The starting design is a 77-residue minibinder that lays its third and fourth helices, and the loop between them, against a largely helical surface of endonuclease III from Bacillales. All structures and binding outcomes described here are computational predictions, and none comes from an experiment.

Target sequence: MDKYRLIELLNNCTELFHKTNSLYQETVNNPKNPSPIVSVYLSEIYTLSEKAKLFLAMNEELAHYEITSLFNFWNDVYFELKEVIGQRDRNTSWLYSKFENYKRQHEIVERMLKDQIQQLN

Starting binder sequence: SSEFLERLRAAAEAGDDDAILQAILDELARAEEEGEEVDYRLVGFYFFIRSFYDGDDADPETISAFVLGAVEVYEAQ

The two are predicted to dock like this:
């Protein structure tokens, strides 16, 4: 297992989490009148998720059940973000629960990757 | 460019999804032809907008709102 590729996967997941969290906070704080910036952030996290998924496809040895679950939970958050930001659902209760699932899974994956990287030291 | 952003705004105001996507593709083609560095934010935005057509999310008013929001941000830069 290449330590550099593990670090890049961790960085991809971390960047996606930080940007998704920032958009989540902006969205739940301003659900009726979202700032124009949320359109840019939404496209950005979409792009970051596609980048992370492509990196895994190109590096199949990094595949892991917990990472698959992470992207499934992220997909749920992304769907709810689109619904709230697109003004099709102004109720943020689904978004809250989906984000908590995603955050919990991100913490699991973050711990797992950091432990794997440390074992290669 | 300001010409690109005005074209994109006009397409979004008209609710013309094909015009939105074509404006983005034309700007990417112009940048490539002129030897400019690829703006990967714009590539990402293109695929983001296209992703609404993969499901039941093809609501022109919602797509136009996302595009107009992005135009406003890029104009402020």
């Amino acid at each position: 297992m290449d330590k550099y590729r593990l670090i890049e996967l961790l960085n991809n997941c971390t960047e996606l989490f930080h940007k998704t969290n920032s958009l989540y906070q902006e969205t739940v704080n301003n659900p009726k009148n979202p700032s124009p910036i949320v359109s840019v952030y939404l496209s950005e996290i979409y792009t970051l998720s596609e980048k992370a998924k492509l990196f895994l496809a190109m590096n199949e040895e990094l595949a892991h059940y917990e990472i698959t679950s992470l992207f499934n939970f992220w997909n749920d958050v992304y769907f709810e973000l689109k619904e709230v930001i697109g003004q099709r659902d102004r109720n943020t209760s689904w978004l809250y629960s989906k984000f908590e699932n995603y955050k919990r899974q991100h913490e699991i994956v973050e711990r797992m990757l950091k432990d794997q990287i440390q074992q290669l030291n | 460019s300001s010409e690109f952003l005005e074209r994109l705004r006009a397409a979004a105001e008209a609710g013309d999804d094909d015009a939105i996507l074509q404006a983005i593709l034309d700007e990417l083609a112009r940048a490539e032809e002129e030897g400019e560095e690829v703006d990967y934010r714009l590539v990402g935005f293109y695929f983001f907008i296209r992703s609404f057509y993969d499901g039941d999310d093809a609501d022109p008013e919602t797509i136009s709102a996302f595009v107009l929001g992005a135009v406003e941000v890029y104009e402020a830069q």

From the binder's third helix, Phe48 rests against target Leu42, Ser43 and Tyr46, flanked by Phe45 on target Ser43 and Ser51 on target Tyr46. In the binder's loop, Phe52 lies against target Lys82, while Asp57 forms salt bridges with target Lys82 and Arg88 and sits near the like-charged Glu83. From the fourth helix, Phe66 covers target Ser39, Leu42 and Ile85 and makes a backbone hydrogen bond to Ser39. Further along, binder Glu72 meets target Pro36, and binder Val73 meets target Pro36, Ile37 and Val40. This design is the first running best.

Introduced into this binder, F48Q/F66N is a large setback for predicted binding. Both binder phenylalanines originally contact target Leu42, and with amides in their place the mutant has no reliable bound arrangement. Smaller, polar side chains probably cover this nonpolar surface poorly, although the effects of the two changes cannot be separated.

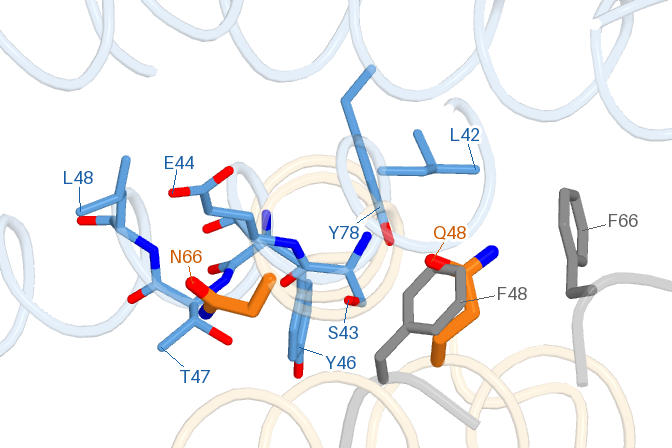
F48Q/F66N overlaid on the earlier pose near target Leu42, Ser43 and Tyr46, with old side chains in gray, new ones in orange and target residues in blue. Only one of the repeated predictions is pictured each time, with dashes for its possible hydrogen bonds; some don't hold up in repeat predictions, and the text doesn't count them.

There is reason to expect that V73K makes binding to the target much weaker. Binder Val73 sits on the hydrophobic patch formed by target Pro36, Ile37 and Val40, and the lysine mutant cannot be placed with confidence. A long, charged side chain would presumably give up water there without finding a compensating partner.

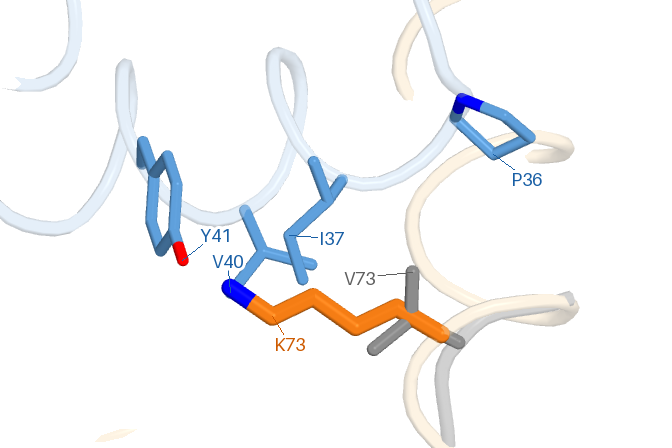
V73K overlaid on the earlier pose, with target Pro36, Ile37, Val40 and Tyr41.

When F45L/F47W is compared with the running best, the predicted advantage in binding goes to the running best. Binder Leu45 only grazes target Ser43, where phenylalanine made firm contact. Binder Trp47 engages target Tyr46 more fully than Phe47 did, and binder Ser51 gains a hydrogen bond to target Tyr78, but binder Phe48 loses its hold on Tyr46. The new contacts apparently fail to repay the lost ones, and either change could be responsible.

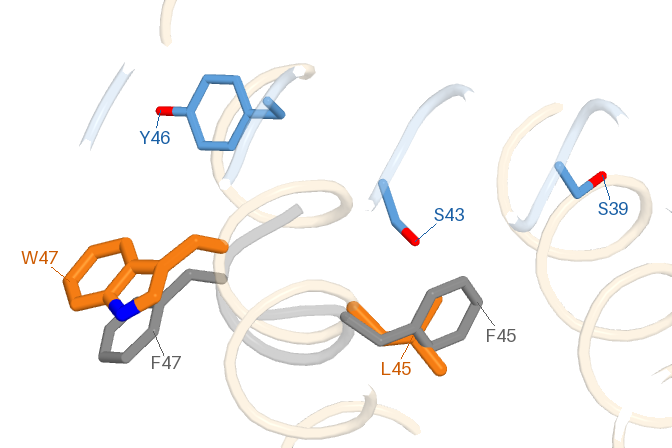
F45L/F47W beside target Ser39, Ser43 and Tyr46.

In this binder, F48R/V73D is a severe setback for modelled binding. No dependable complex emerges, so the new side chains have no contacts to interpret. Each change puts a charge where a hydrophobic residue met the target, at Leu42 and Tyr46 in one case and around Ile37 in the other, and burying either charge is likely to be costly.

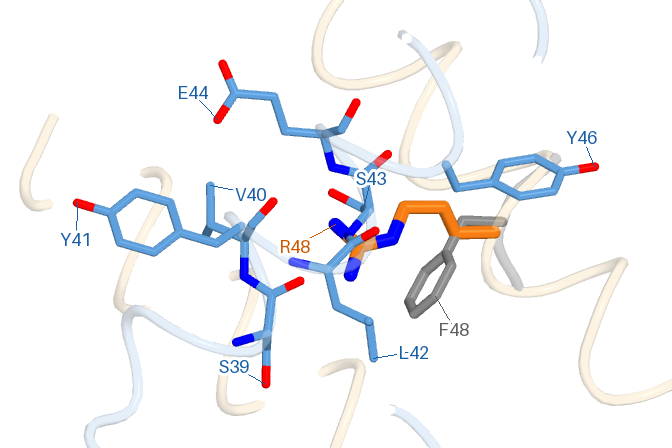
F48R overlaid on the earlier pose, with target Leu42, Ser43 and Tyr46.

T62L/F66Y is expected to make binding neither appreciably stronger nor weaker. Binder Leu62 settles against target Gly86, which threonine only brushed. Binder Tyr66 preserves the contacts of phenylalanine and adds a hydrogen bond to the backbone of target Lys82. One possible reading is that this bond merely repays the cost of removing water from the hydroxyl, but the changes may also offset each other. The pair is not kept.

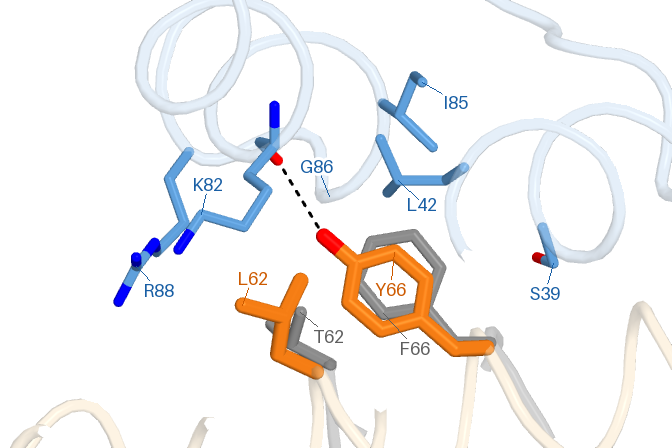
T62L/F66Y among target Leu42, Lys82, Ile85 and Gly86.

Between F48M/F52Q and the running best, computed binding favors the running best by a wide margin. The binder gives up the rings that lay against target Leu42, Tyr46 and Lys82, and its position on the target becomes uncertain. Methionine is hydrophobic but flexible, and glutamine is polar, so neither is likely to reproduce a flat aromatic face. Their separate contributions are unknown.

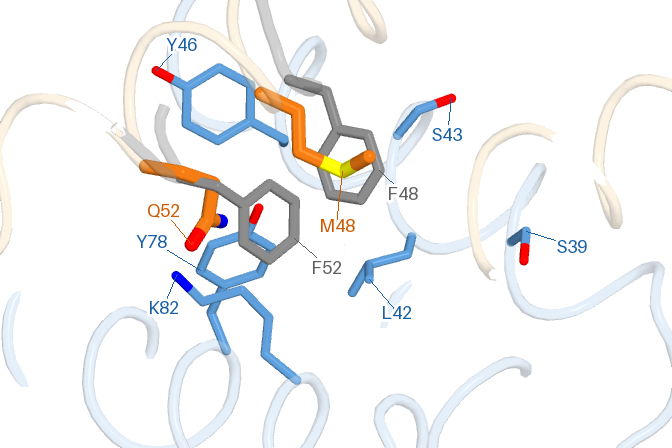
F48M/F52Q with target Leu42, Tyr46, Tyr78 and Lys82.

Introducing F47R/F66D is a major setback for predicted binding. Binder Phe47 only skims target Tyr46, whereas binder Phe66 lies squarely on target Leu42 and Ile85. The mutant yields no trustworthy pose. A carboxylate facing those aliphatic residues is the more obvious suspect, although a contribution from the arginine cannot be excluded.

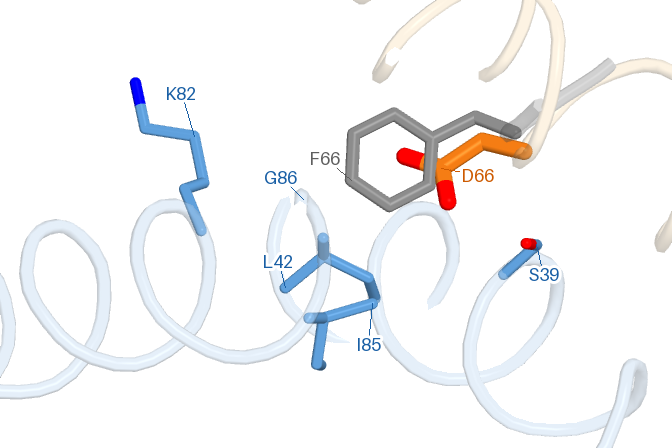
F66D overlaid on the earlier pose, with target Ser39, Leu42 and Ile85.

There is reason to expect that D57Y leaves binding about as strong as before. The binder loses its salt bridges to target Lys82 and Arg88, and the tyrosine makes only glancing contact with Arg88. Salt bridges exposed to water often contribute little, and removing the repulsion from target Glu83 may balance their loss. The starting design remains the running best.

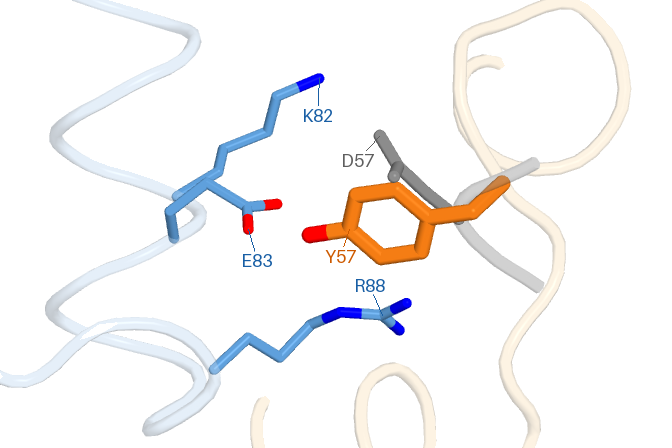
D57Y near target Lys82, Glu83 and Arg88.

Set against the running best, F47L/A65S has the advantage in predicted binding. Binder residue 47 stays in marginal contact with target Tyr46, as does binder residue 65 with target Ser39. The contacts therefore do not explain the gain, and neither change can be credited alone. Both are carried forward in the new running best.

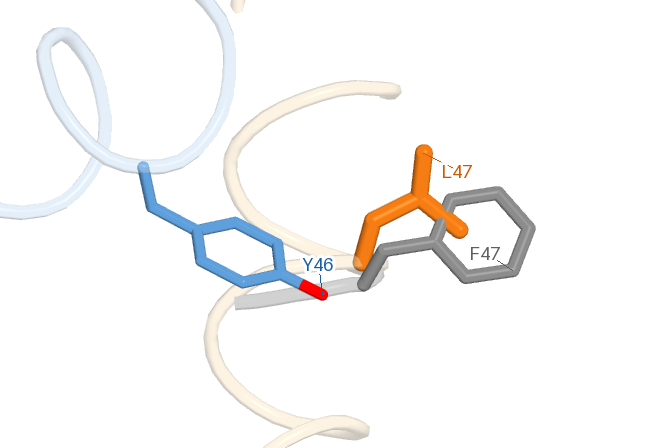
F47L beside target Tyr46.

Added to this binder, G69N is an improvement for modelled binding. With no side chain, binder Gly69 scarcely reaches target Pro36 and Ser39. Asparagine fits against both and forms a hydrogen bond with Ser39. It appears to fill unused space while giving the target serine a polar partner, and it joins F47L/A65S in the running best.

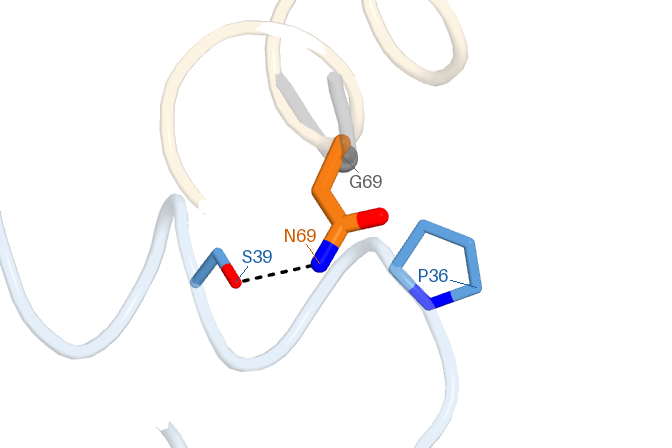
G69N with target Pro36 and Ser39.

F48N/N69A is expected to make binding to the target far weaker. The mutant lacks both the binder ring that covered target Leu42, Ser43 and Tyr46 and the amide that bonded to target Ser39, and no convincing complex is obtained. The result resembles those of earlier mutants lacking Phe48, but again that change is not isolated.

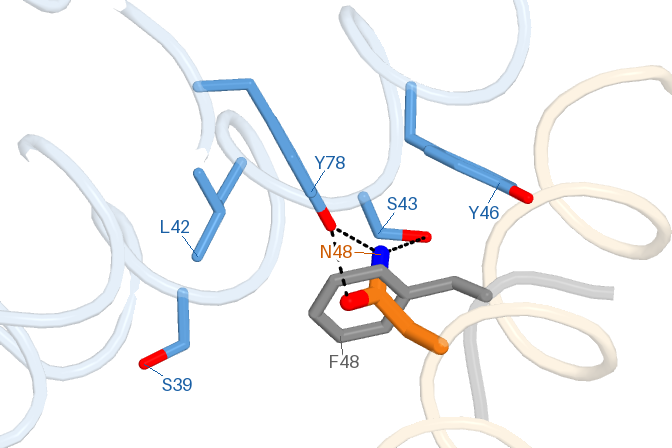
F48N with target Leu42, Ser43, Tyr46 and Tyr78.

For F48Y against the running best, the computed binding advantage lies heavily with the running best. Tyrosine keeps the aromatic ring and adds only a hydroxyl, yet the binder no longer has a well-defined placement. This suggests that the site formed by target Leu42, Ser43 and Tyr46 lacks either the room or a hydrogen-bonding partner for a polar group at the tip of the ring.

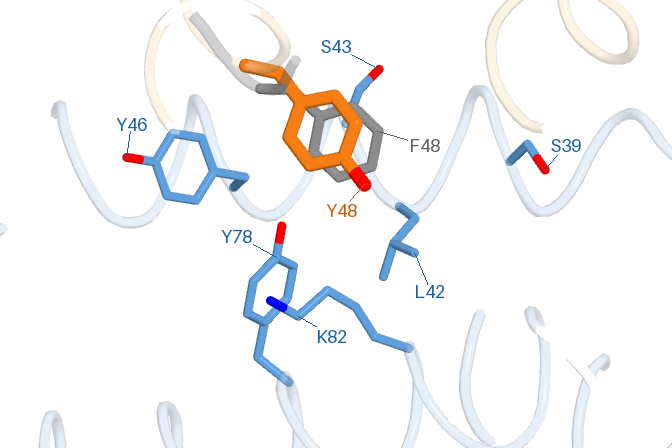
F48Y among target Leu42, Ser43, Tyr46, Tyr78 and Lys82.

Introduced into the running best, Q22R/N69A is a setback for predicted binding. Binder Ala69 still meets target Pro36 but loses both the packing and the hydrogen bond with target Ser39. Binder residue 22, on the second helix, makes no consistent contact with the target in either form. The loss at Ser39 is thus the likelier cause, though an indirect effect of the added charge remains possible.

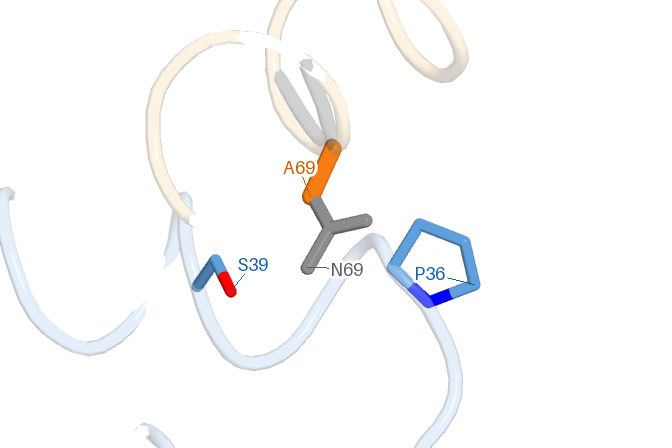
N69A beside target Pro36 and Ser39.

There is reason to expect that F52Y weakens binding considerably. Binder Tyr52 lies against target Lys82 just as phenylalanine does, and the only new feature is that binder Asp57 again comes close to the negatively charged target Glu83. That repulsion may contribute, as may an awkwardly placed hydroxyl, but the contacts do not account well for so large a loss.

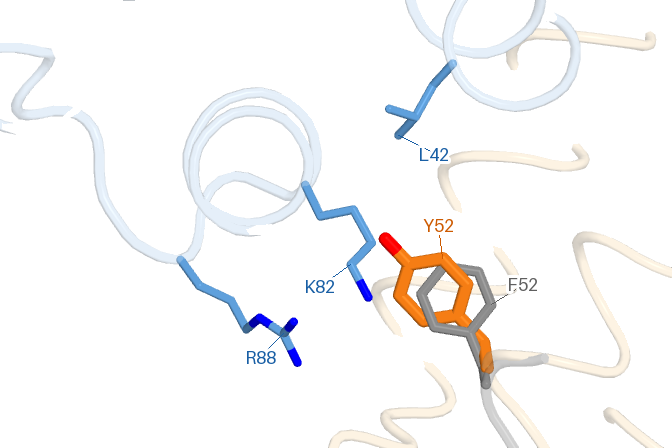
F52Y with target Leu42, Lys82 and Arg88.

Comparing F48I with the running best gives the running best a large advantage in modelled binding. Isoleucine preserves hydrophobic character opposite target Leu42, Ser43 and Tyr46, but the mutant cannot be positioned reliably. Its shorter, branched side chain probably fails to span the surface that phenylalanine covers. Together with F48Y, this points to a requirement for a particular shape as well as a nonpolar surface.

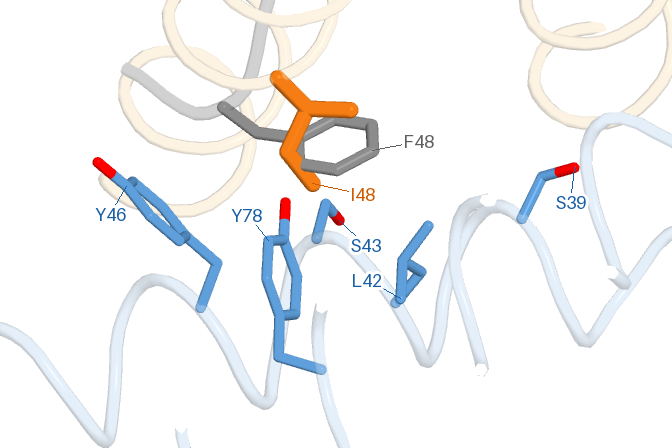
F48I near target Leu42, Ser43 and Tyr46.

In this binder, Y53P/T62L is an improvement for predicted binding. Binder Leu62 rests on target Gly86 and Arg88, which threonine hardly reached, and binder Phe66 gains contact with target Lys82. Binder residue 53 has no persistent target contact before or after, although proline may stiffen the loop. Because T62L was earlier part of a neutral pair with F66Y, the gain cannot simply be assigned to leucine. Both changes are carried forward.

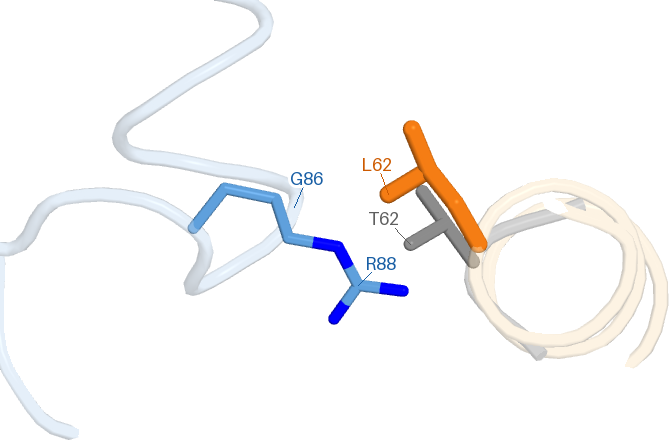
T62L with target Gly86 and Arg88.

S51M/N69L is expected to make binding much weaker. In the running best, binder Ser51 sits against target Tyr46 and binder Asn69 bonds to target Ser39, whereas the mutant has no credible bound pose. Methionine may crowd the tyrosine, and the leucine side chain cannot form the hydrogen bond, so either change could be at fault. Neither is retained.

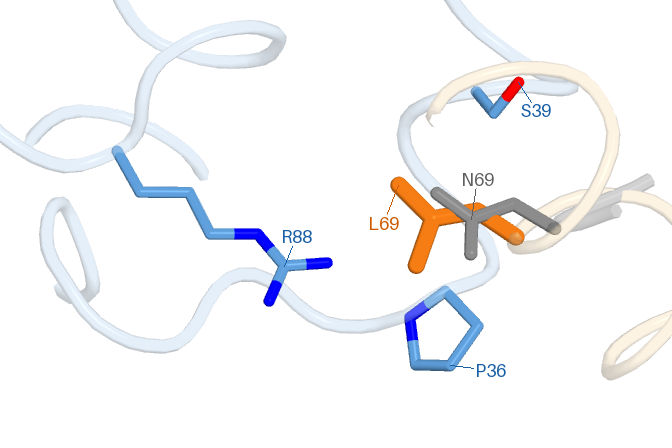
N69L with target Pro36, Ser39 and Arg88.

The best design overall carries F47L/Y53P/T62L/A65S/G69N. It is predicted to bind far better than the starting design, and its interface is modelled with confidence.

Final binder sequence: SSEFLERLRAAAEAGDDDAILQAILDELARAEEEGEEVDYRLVGFYLFIRSFPDGDDADPELISSFVLNAVEVYEAQ

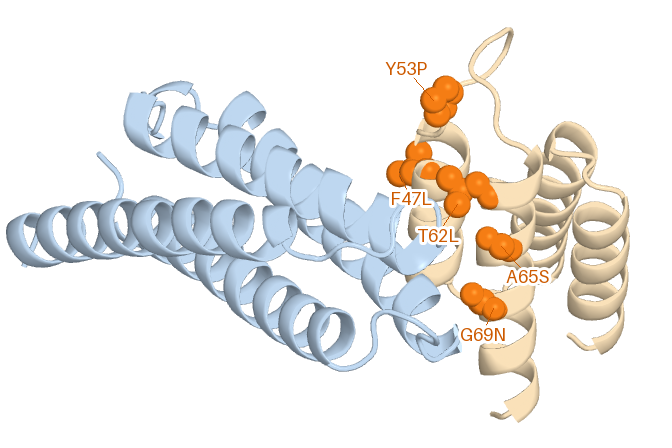
The final complex, with the target in pale blue, the binder in pale orange and the side chains that differ from the start as orange spheres.

The predictions favor a binder that keeps a hydrophobic center: Phe48 against target Leu42, Ser43 and Tyr46, Phe52 against target Lys82, and an aromatic residue at position 66 over target Leu42 and Ile85. Phenylalanine is preferred to tyrosine at binder positions 48 and 52, and to isoleucine at 48, whereas position 66 accepts tyrosine, at least alongside Leu62. A compact nonpolar residue such as binder Val73 suits the target patch of Pro36, Ile37 and Val40. Binder Phe45, Ser51 and Glu72 supply supporting contacts, though none is tested alone.

Around this center, the clearest predicted gain comes from binder Asn69, which both fits against target Ser39 and bonds to it. Binder Leu62 extends the interface to target Gly86 and Arg88 and is favored together with Pro53, as Leu47 is together with Ser65. Charge pairing seems less decisive, since binder Asp57 is replaceable in the starting design and it is binder Asp59 that pairs with target Arg88 in the final one. The predictions argue against charged or strongly polar side chains at the hydrophobic contacts, against giving up the Asn69 hydrogen bond, and against assuming that a larger or chemically similar residue will fit.